# Fitting an antibody to an acyl carrier protein

How do you grip a surface where charged carboxylates lie right beside oily side chains? One kind of group is costly to pull out of water, the other favors burial, and a binder has to accommodate both. That is the problem posed by this largely helical site on an acyl carrier protein from Bacteroidales.

Here is the target: MTREDIIAKVNSLLAEEFEIEESEFAPDANLKDTLQLDSINLVDLIALVQFNYKVTIPVEDLKKIQTFDNLYDYIFEHQAA

And here is the starting antibody Fv: VH: EVQLQQSGAELVKPGSSVKISCKTSGDTFTDYIMNWVKQSHGKSLEWIGNIDGLNGVTRYNQKFKGKATLTVDKSSSTAYIQLNSLTSEDSAVYYCARNPRRLLARLLNPDNYWGQGTTLTVSS VL: DIVMTQSPASLSASVGDTVTITCRASEFIGATLTWYQQKQGGSPQLLVYAADRLADAVPSRFSGSGSGTQFSLKINRLQPEDFGTYYCQHISSKSSAFGGGTKLEIK

Folding the sequences together gives this model.
Amino acid sequence: MTREDIIAKVNSLLAEEFEIEESEFAPDANLKDTLQLDSINLVDLIALVQFNYKVTIPVEDLKKIQTFDNLYDYIFEHQAA
Amino acid sequence: EVQLQQSGAELVKPGSSVKISCKTSGDTFTDYIMNWVKQSHGKSLEWIGNIDGLNGVTRYNQKFKGKATLTVDKSSSTAYIQLNSLTSEDSAVYYCARNPRRLLARLLNPDNYWGQGTTLTVSS
Amino acid sequence: DIVMTQSPASLSASVGDTVTITCRASEFIGATLTWYQQKQGGSPQLLVYAADRLADAVPSRFSGSGSGTQFSLKINRLQPEDFGTYYCQHISSKSSAFGGGTKLEIK
Repeated sequence: MTREDIIAKVNSLLAEEFEIEESEFAPDANLKDTLQLDSINLVDLIALVQFNYKVTIPVEDLKKIQTFDNLYDYIFEHQAA
Repeated sequence: EVQLQQSGAELVKPGSSVKISCKTSGDTFTDYIMNWVKQSHGKSLEWIGNIDGLNGVTRYNQKFKGKATLTVDKSSSTAYIQLNSLTSEDSAVYYCARNPRRLLARLLNPDNYWGQGTTLTVSS
Repeated sequence: DIVMTQSPASLSASVGDTVTITCRASEFIGATLTWYQQKQGGSPQLLVYAADRLADAVPSRFSGSGSGTQFSLKINRLQPEDFGTYYCQHISSKSSAFGGGTKLEIK
């Protein structure tokens, strides 16, 4: 998938799961603040990405993923061939 | 035990309306989205639309806008489909089928219950 | 709207055969793909959810695979009770779409 495709589909999945409008998903916005995540709901985000993109996010990589752009880049770089 | 019980078969005249019910027992109605599905004899399944059991928000397949109206009654755990301006092309089996509201819940949980179907026959 | 393209429309096979049914989505749906079996006179019954997870009590000779846009249902060592019609479905909060169905008949 292209990065543009990933952005469109990730935003759709997150909006559906967390019931937040896609218009609130600025690329440089913080994921946790925008999606109102706590430690439990962060696990839900990880699971959603794993299921739909077959991308594993190890615990050590979670700190790299703070903004929506960080998430899109992570999925793009780790998507299965 | 979760069950979706639909109202009985209907035989109606062209131009009339019908209302089919789908009652949920054994679980929390407001945690789910109720879908309605049409199956004409010998044909594939067609999605009509869905309704959120908590807030009543509806989504429709464009093919069925103006034909179908979906409602819920939370106090009786019942979803309804009303079909208007009936023609012979509306003769089919109509199913209700539920899924969890949350996308992740749908991926992790095989909660996918169907009603028994309601046969609608429209004839002159 | 998402269109699900299922093939073949019908399939003739013998007991003991292995068969594969395919479903293609018109756009990326991730893993949000369900497989059903419908026998004559009955409601659709869940076989596979989340593209590749077997529902409870479904025999292990059934398997689902795929993600993104391309999906398959495989039935190994076909049994007499496996004949019927199979459907794929995508469900979201906004819409749903069924494949056209595959009628599996005994040869």

Every structure and binding effect I describe comes from computation, not measurement. Binder residues carry a VH or VL label, and unlabelled residues are the target's. Numbering is sequential along each chain rather than following an antibody scheme. Each round modifies the best design so far, which I call the parent sequence.

## The CDR-H3 leucines

We begin with VH L103E. This leucine rests against L13, E16 and L48, while its backbone hydrogen-bonds to E17. My guess from the prediction is that the change weakens binding. No reliable pose emerges, plausibly because a carboxylate is unwelcome among leucines and glutamates.

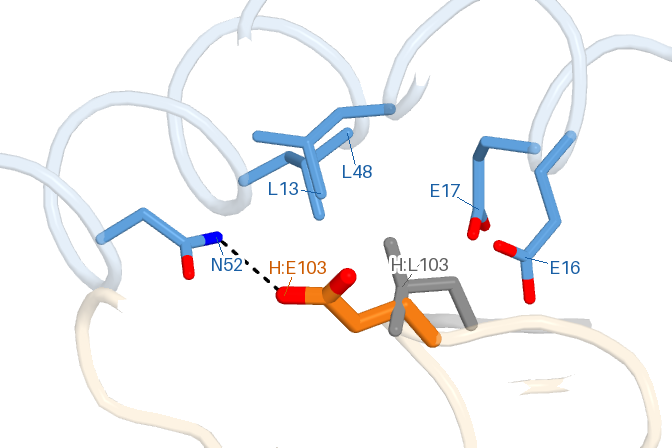
VH L103E near L13, E16, E17, L48 and N52, with the old side chain gray, the new one orange and target residues blue. These views use one predicted model apiece and draw its polar contacts as dashes; the discussion ignores those that don't recur across predictions.

Next, VH L108I comes with VL D52Y in CDR-L2. The leucine touches F51, and the aspartate forms a salt bridge with K54. I'd call the pair a predicted loser for binding. The variant's placement is uncertain, and either the missing charge or the reshaped leucine could be responsible.

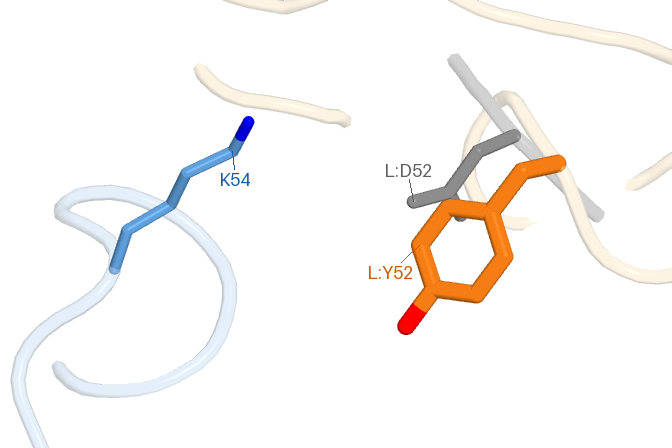
VL D52Y beside the target's K54.

VH L107V alters another leucine that leans on F51. According to the prediction, this variant binds worse than the parent sequence. There is no dependable structure to inspect, but valine may be too short to reach the ring.

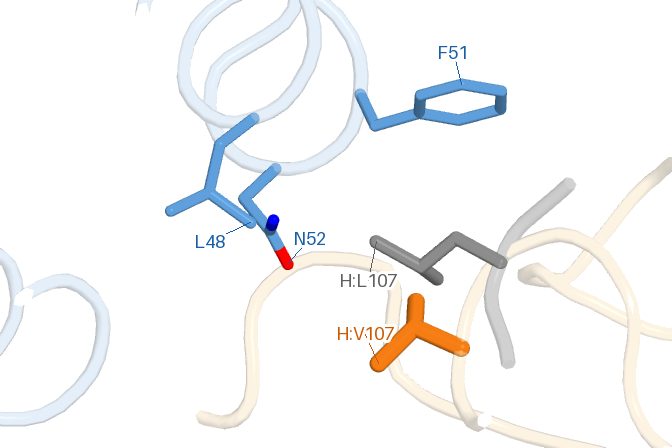
VH L107V laid onto the parent's pose, with L48, F51 and N52.

## The light-chain loops and their VH neighbors

Now take VL S92R in CDR-L3, where the serine only grazes E16. With arginine in place, the modelled binder appears to outbind the parent sequence, and the change is carried forward. The arginine hydrogen-bonds to the side chain and backbone of S12, lies against L13 and E16, and forms a salt bridge with E16. VH L104 also picks up L48. Length and positive charge together probably let arginine engage a helix that serine hardly reaches.

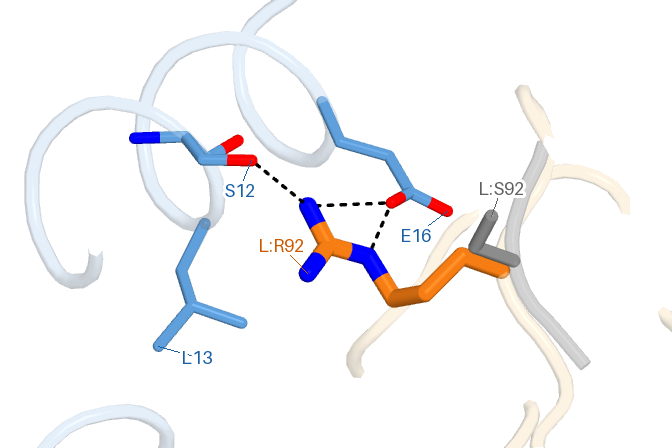
VL S92R with the target's S12, L13 and E16.

In CDR-L1, VL F28H replaces a ring that sits against M1, K9 and Y53. Against the parent sequence, it likely loses on computed binding. Histidine keeps M1 and Y53 but gives up K9, so the smaller, more polar ring may cover this patch less well.

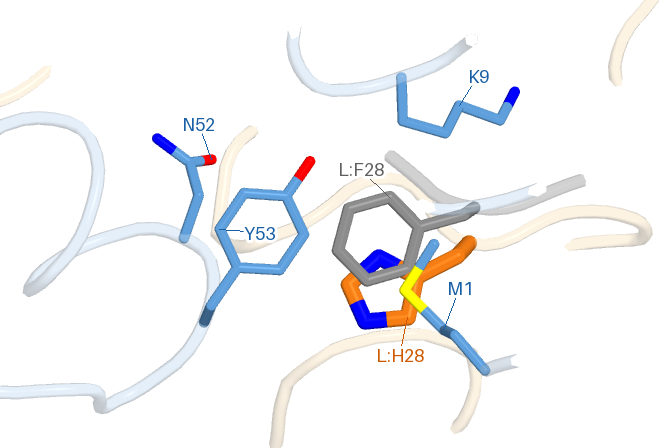
VL F28H among M1, K9, N52 and Y53.

VL R53M/R92H replaces two arginines, the first touching F51 in the starting structure and the second engaging S12, L13 and E16. My guess, going by the model, is that this weakens binding greatly. No trustworthy pose results. Removing positive charge opposite an acidic surface is a plausible cause, though this round cannot divide the blame.

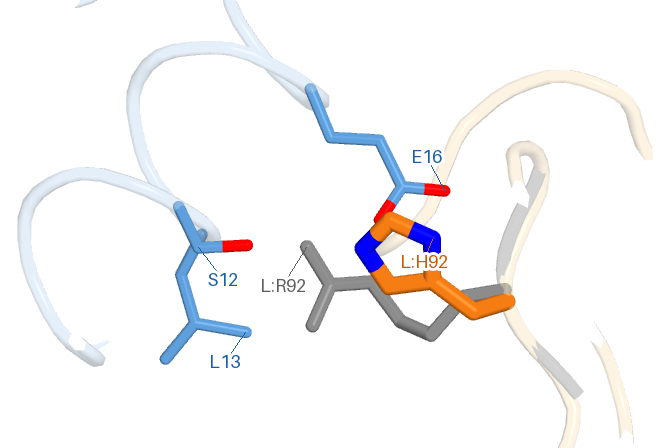
VL R92H, one of the paired changes, near S12, L13 and E16.

VH L54G, at a CDR-H2 position with no lasting target contact, arrives with VL R92S, which returns the arginine on S12, L13 and E16 to serine. I'd call this combination a loser for predicted binding. Serine again merely brushes E16. The salt bridges from VH R101 to E19 and VH R102 to D44 also vanish, as does the contact between VH L104 and L48. I suspect the lost arginine, but the glycine could contribute.

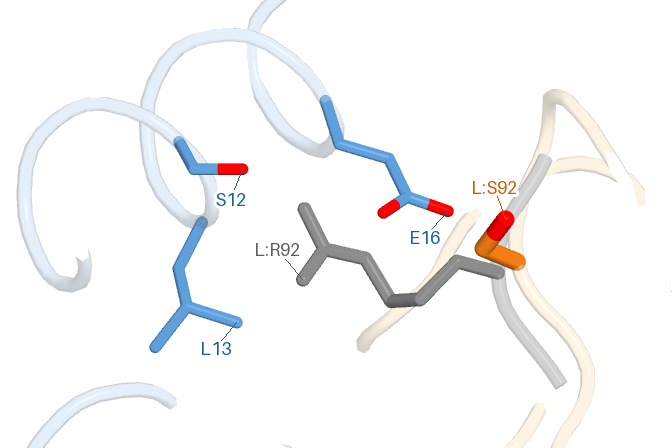
VL R92S facing S12, L13 and E16.

Over in CDR-H3, VH R102N replaces an arginine that forms salt bridges with E17 and D44. According to the prediction, the variant binds far worse than the parent sequence. Its pose is unresolved, but a short, neutral amide presumably cannot stand in for a long cation between these carboxylates.

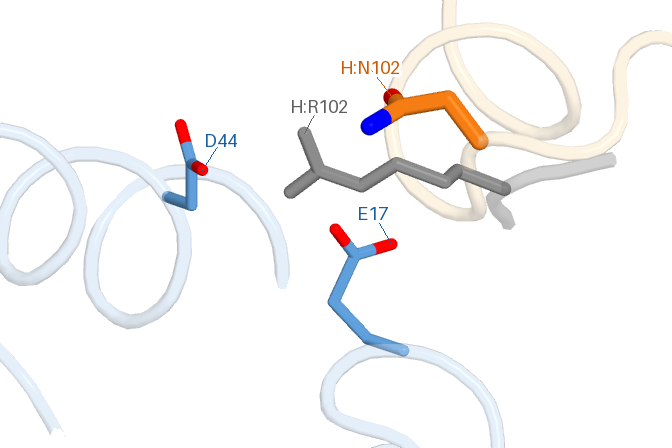
VH R102N laid onto the parent's pose, with E17 and D44.

Now VL R92H comes alone, again replacing the arginine on S12, L13 and E16. With histidine in place, the binder appears in the model to underperform the parent sequence. Histidine touches and hydrogen-bonds to E16, but the salt bridge and the hold on S12 and L13 are gone, probably because it is shorter and mostly uncharged. The drop is milder than with VL R53M/R92H, suggesting that VL R53M adds harm in that pair.

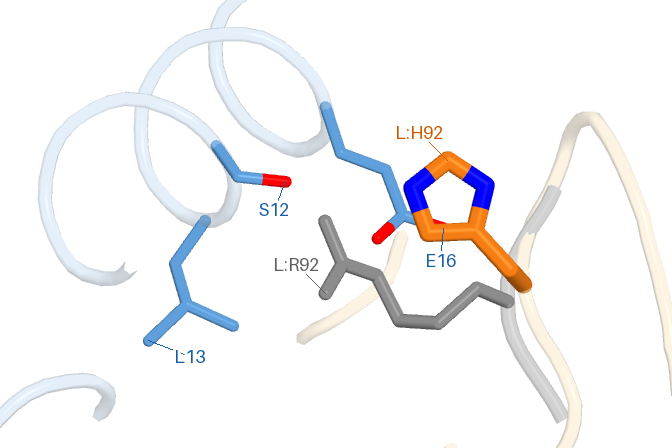
VL R92H as a single change, with S12, L13 and E16.

VH L104M and VL F28M introduce methionines on both chains. The leucine contacts D44, A47, L48 and F51, with a backbone hydrogen bond to E17, and the phenylalanine covers M1, K9 and Y53. Against the parent sequence, the pair likely loses heavily on predicted binding. No firm pose is found. Flexible chains may fill these spaces less well, but I cannot separate their effects.

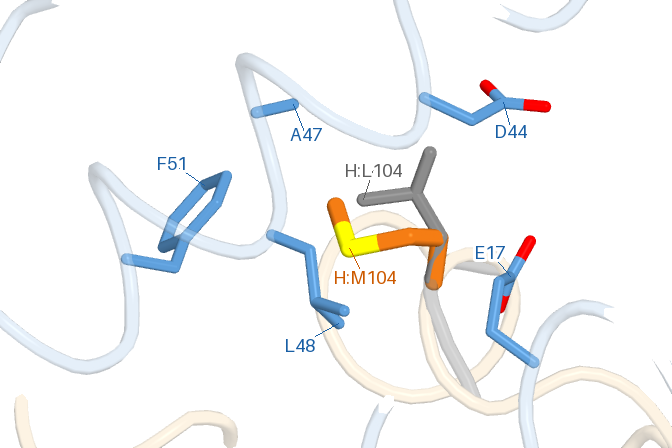
VH L104M with E17, D44, A47, L48 and F51.

VL T32I/S93N changes a CDR-L1 threonine that skims N52, and a CDR-L3 serine that touches E16 and hydrogen-bonds to it through both backbone and side chain. My guess from the calculation is that this strengthens binding, and both changes join the parent sequence. Isoleucine now rests on N52, while asparagine retains the backbone bond and packing at E16. Meanwhile, VL D52 loses its bridge to K54, and VL R92 leaves L13. A closer fit at N52 may outweigh those losses, although neither change is tested alone.

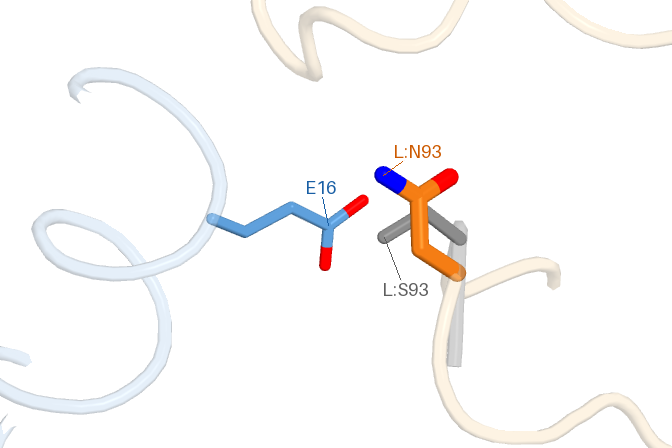
VL S93N beside the target's E16.

## Around F51 and Y53

VH P100Y/L107M comes with VL F28H. The CDR-H3 proline makes no persistent target contact, the leucine lies on F51, and the phenylalanine meets M1, K9 and Y53. I'd call the trio a predicted winner for binding, and all three are carried forward.

Methionine reaches N52 as well as F51, tyrosine finds no stable partner on the target, and histidine again gives up K9. Because VL F28H alone is unfavorable in an earlier parent, the gain probably comes from the VH changes. It could reflect methionine's reach, an effect of replacing proline on loop shape, or both.

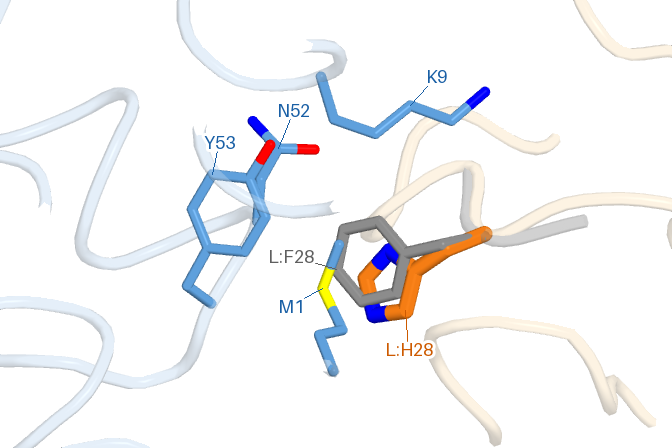
VL F28H, one of three simultaneous changes, with M1, K9, N52 and Y53.

VL R53Y replaces a CDR-L2 arginine that by now only brushes F51. According to the prediction, this variant binds less well than the parent sequence. Yet tyrosine does settle against F51, so the contacts don't explain the result. Perhaps positive charge helps at a distance, which would also fit the earlier pair containing VL R53M.

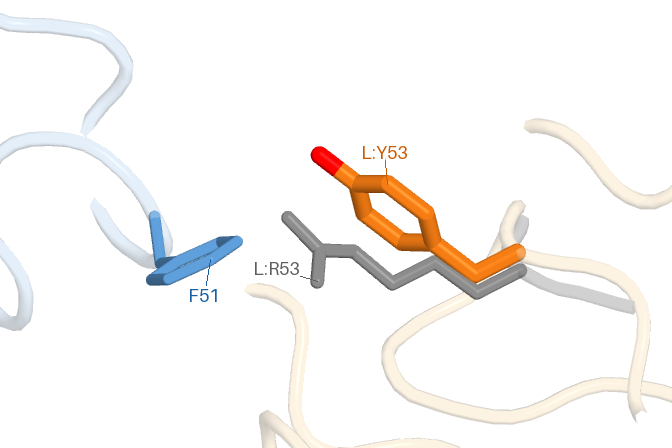
VL R53Y next to the target's F51.

## CDR-H3 along E17 and E19

VH R102S removes an arginine that, in the current parent sequence, lies along E17 and hydrogen-bonds to its backbone. With serine in place, the binder appears to fall far behind in computed binding. Serine manages a hydrogen bond to E17, but neighboring VH R101 loses its salt bridge to E19. As with asparagine, a short, neutral side chain seems inadequate in this acidic stretch.

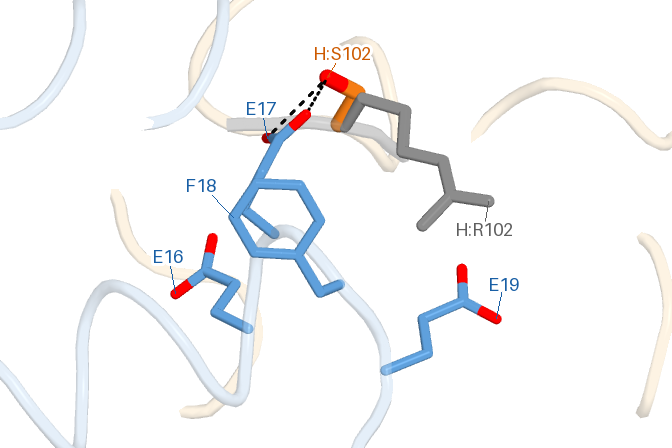
VH R102S with E16, E17, F18 and E19.

VH R102K/L104I changes that same arginine on E17, along with the leucine that spans D44, A47, L48 and F51. Against the parent sequence, it likely ties on predicted binding, so the parent stays. Lysine preserves the E17 contacts and adds a salt bridge to E19. Isoleucine keeps the backbone bond to E17 and trades packing on A47 for packing on E17. Conserving charge at one position and branched hydrocarbon at the other seems sufficient, though opposing effects could be cancelling.

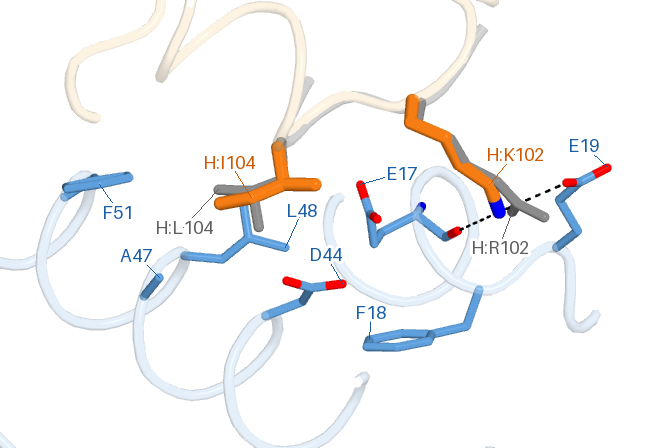
VH R102K/L104I with E17, F18, E19, D44, A47, L48 and F51.

VH L103P returns us to the leucine that nestles against L13, E16 and L48 and bonds to E17 through its backbone. My guess from the prediction is that proline weakens binding sharply. The model offers no reliable pose. Proline lacks a backbone NH, constrains the loop and has less reach than leucine, and any of these could matter.

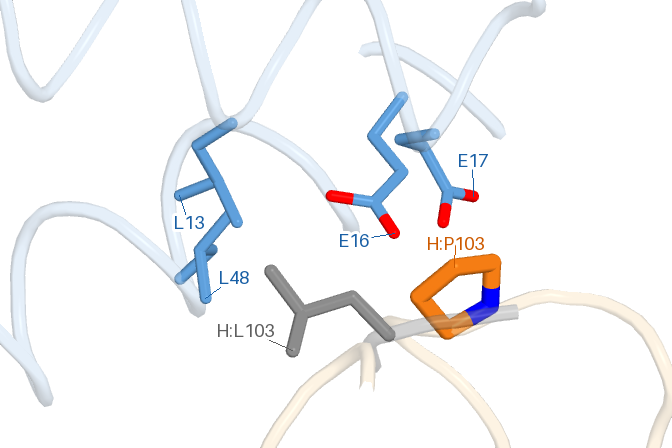
VH L103P near L13, E16, E17 and L48.

VH R101K/L104T alters the arginine paired with E19 and the leucine over D44, A47, L48 and F51. I'd call this a heavy loser for modelled binding. The pose is uncertain. Small, polar threonine may suit the nonpolar patch less well than leucine or isoleucine, but I cannot rule out a cost from the lysine.

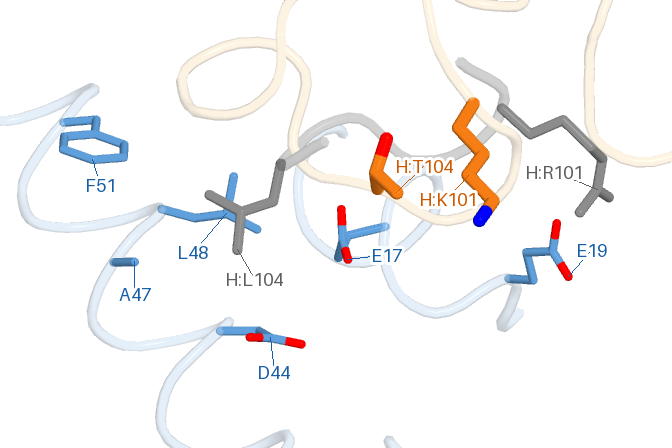
VH R101K/L104T laid onto the parent's pose, with E17, E19, D44, A47, L48 and F51.

## CDR-L1 beside N52

VL G30D/I32V changes a glycine that scarcely meets N52 and an isoleucine that rests on it. According to the prediction, the variant binds far worse than the parent sequence. Aspartate lies against K9, while valine has no lasting contact. VL E27 loses its salt bridge to K9, VL H28 leaves M1, and VH L104 leaves F51. New contacts, from VH L103 to E17, VH M107 to L48 and VL K94 to E21, apparently fail to compensate. Adding a side chain at one position while trimming the other may shift the whole interface.

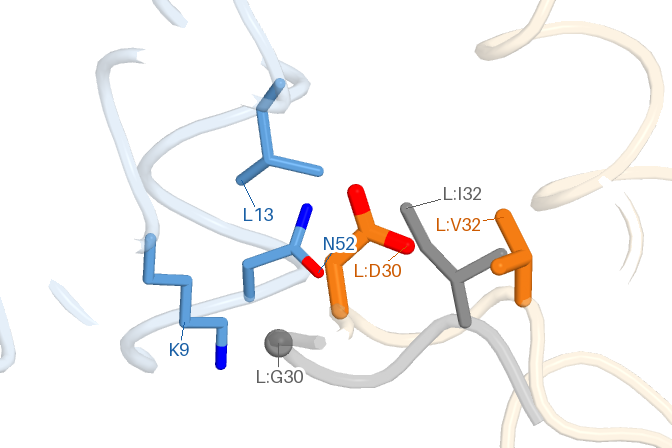
VL G30D/I32V with K9, L13 and N52, showing the old binder laid onto the new pose.

## What this surface asks of a binder

The best design combines VH P100Y/L107M with VL F28H/T32I/S92R/S93N. It is predicted to bind far better than the starting antibody, and its interface is modelled with confidence.

Here is its sequence: VH: EVQLQQSGAELVKPGSSVKISCKTSGDTFTDYIMNWVKQSHGKSLEWIGNIDGLNGVTRYNQKFKGKATLTVDKSSSTAYIQLNSLTSEDSAVYYCARNYRRLLARMLNPDNYWGQGTTLTVSS VL: DIVMTQSPASLSASVGDTVTITCRASEHIGAILTWYQQKQGGSPQLLVYAADRLADAVPSRFSGSGSGTQFSLKINRLQPEDFGTYYCQHIRNKSSAFGGGTKLEIK

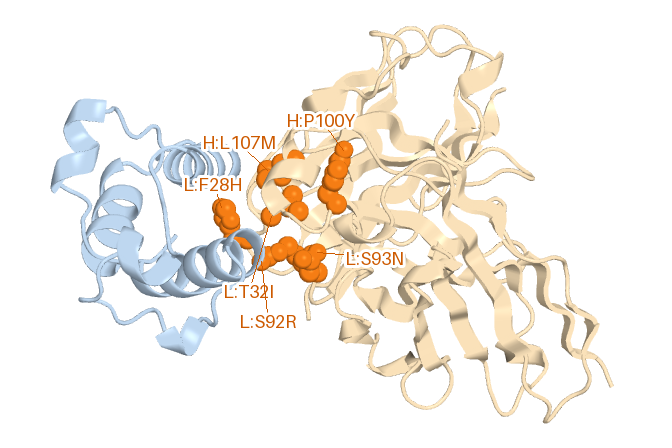
The whole final complex, with the target pale blue, the binder pale orange and side chains that differ from the start as orange spheres.

The predictions favor a nonpolar CDR-H3 core flanked by positive charge. That means leucine at VH 103 against L13 and L48, leucine or perhaps isoleucine at VH 104, and backbone hydrogen bonds from both to E17. Over F51, they favor side chains with reach, such as VH M107 and VH L108.

For the acidic stretch, they favor arginine at VL 92 facing S12 and E16, and a long cation at VH 102, either arginine or possibly lysine. The best design also keeps VH R101 on E19 and VH R106 on E16, and places VL I32 against N52, although these are not tested individually.

The predictions argue against charge or proline at VH 103, short neutral residues at VH 102, valine at VH 107, and replacing VL R53 or VL R92. They also favor judging the interface as a whole, since a variant can gain a contact and still lose predicted binding.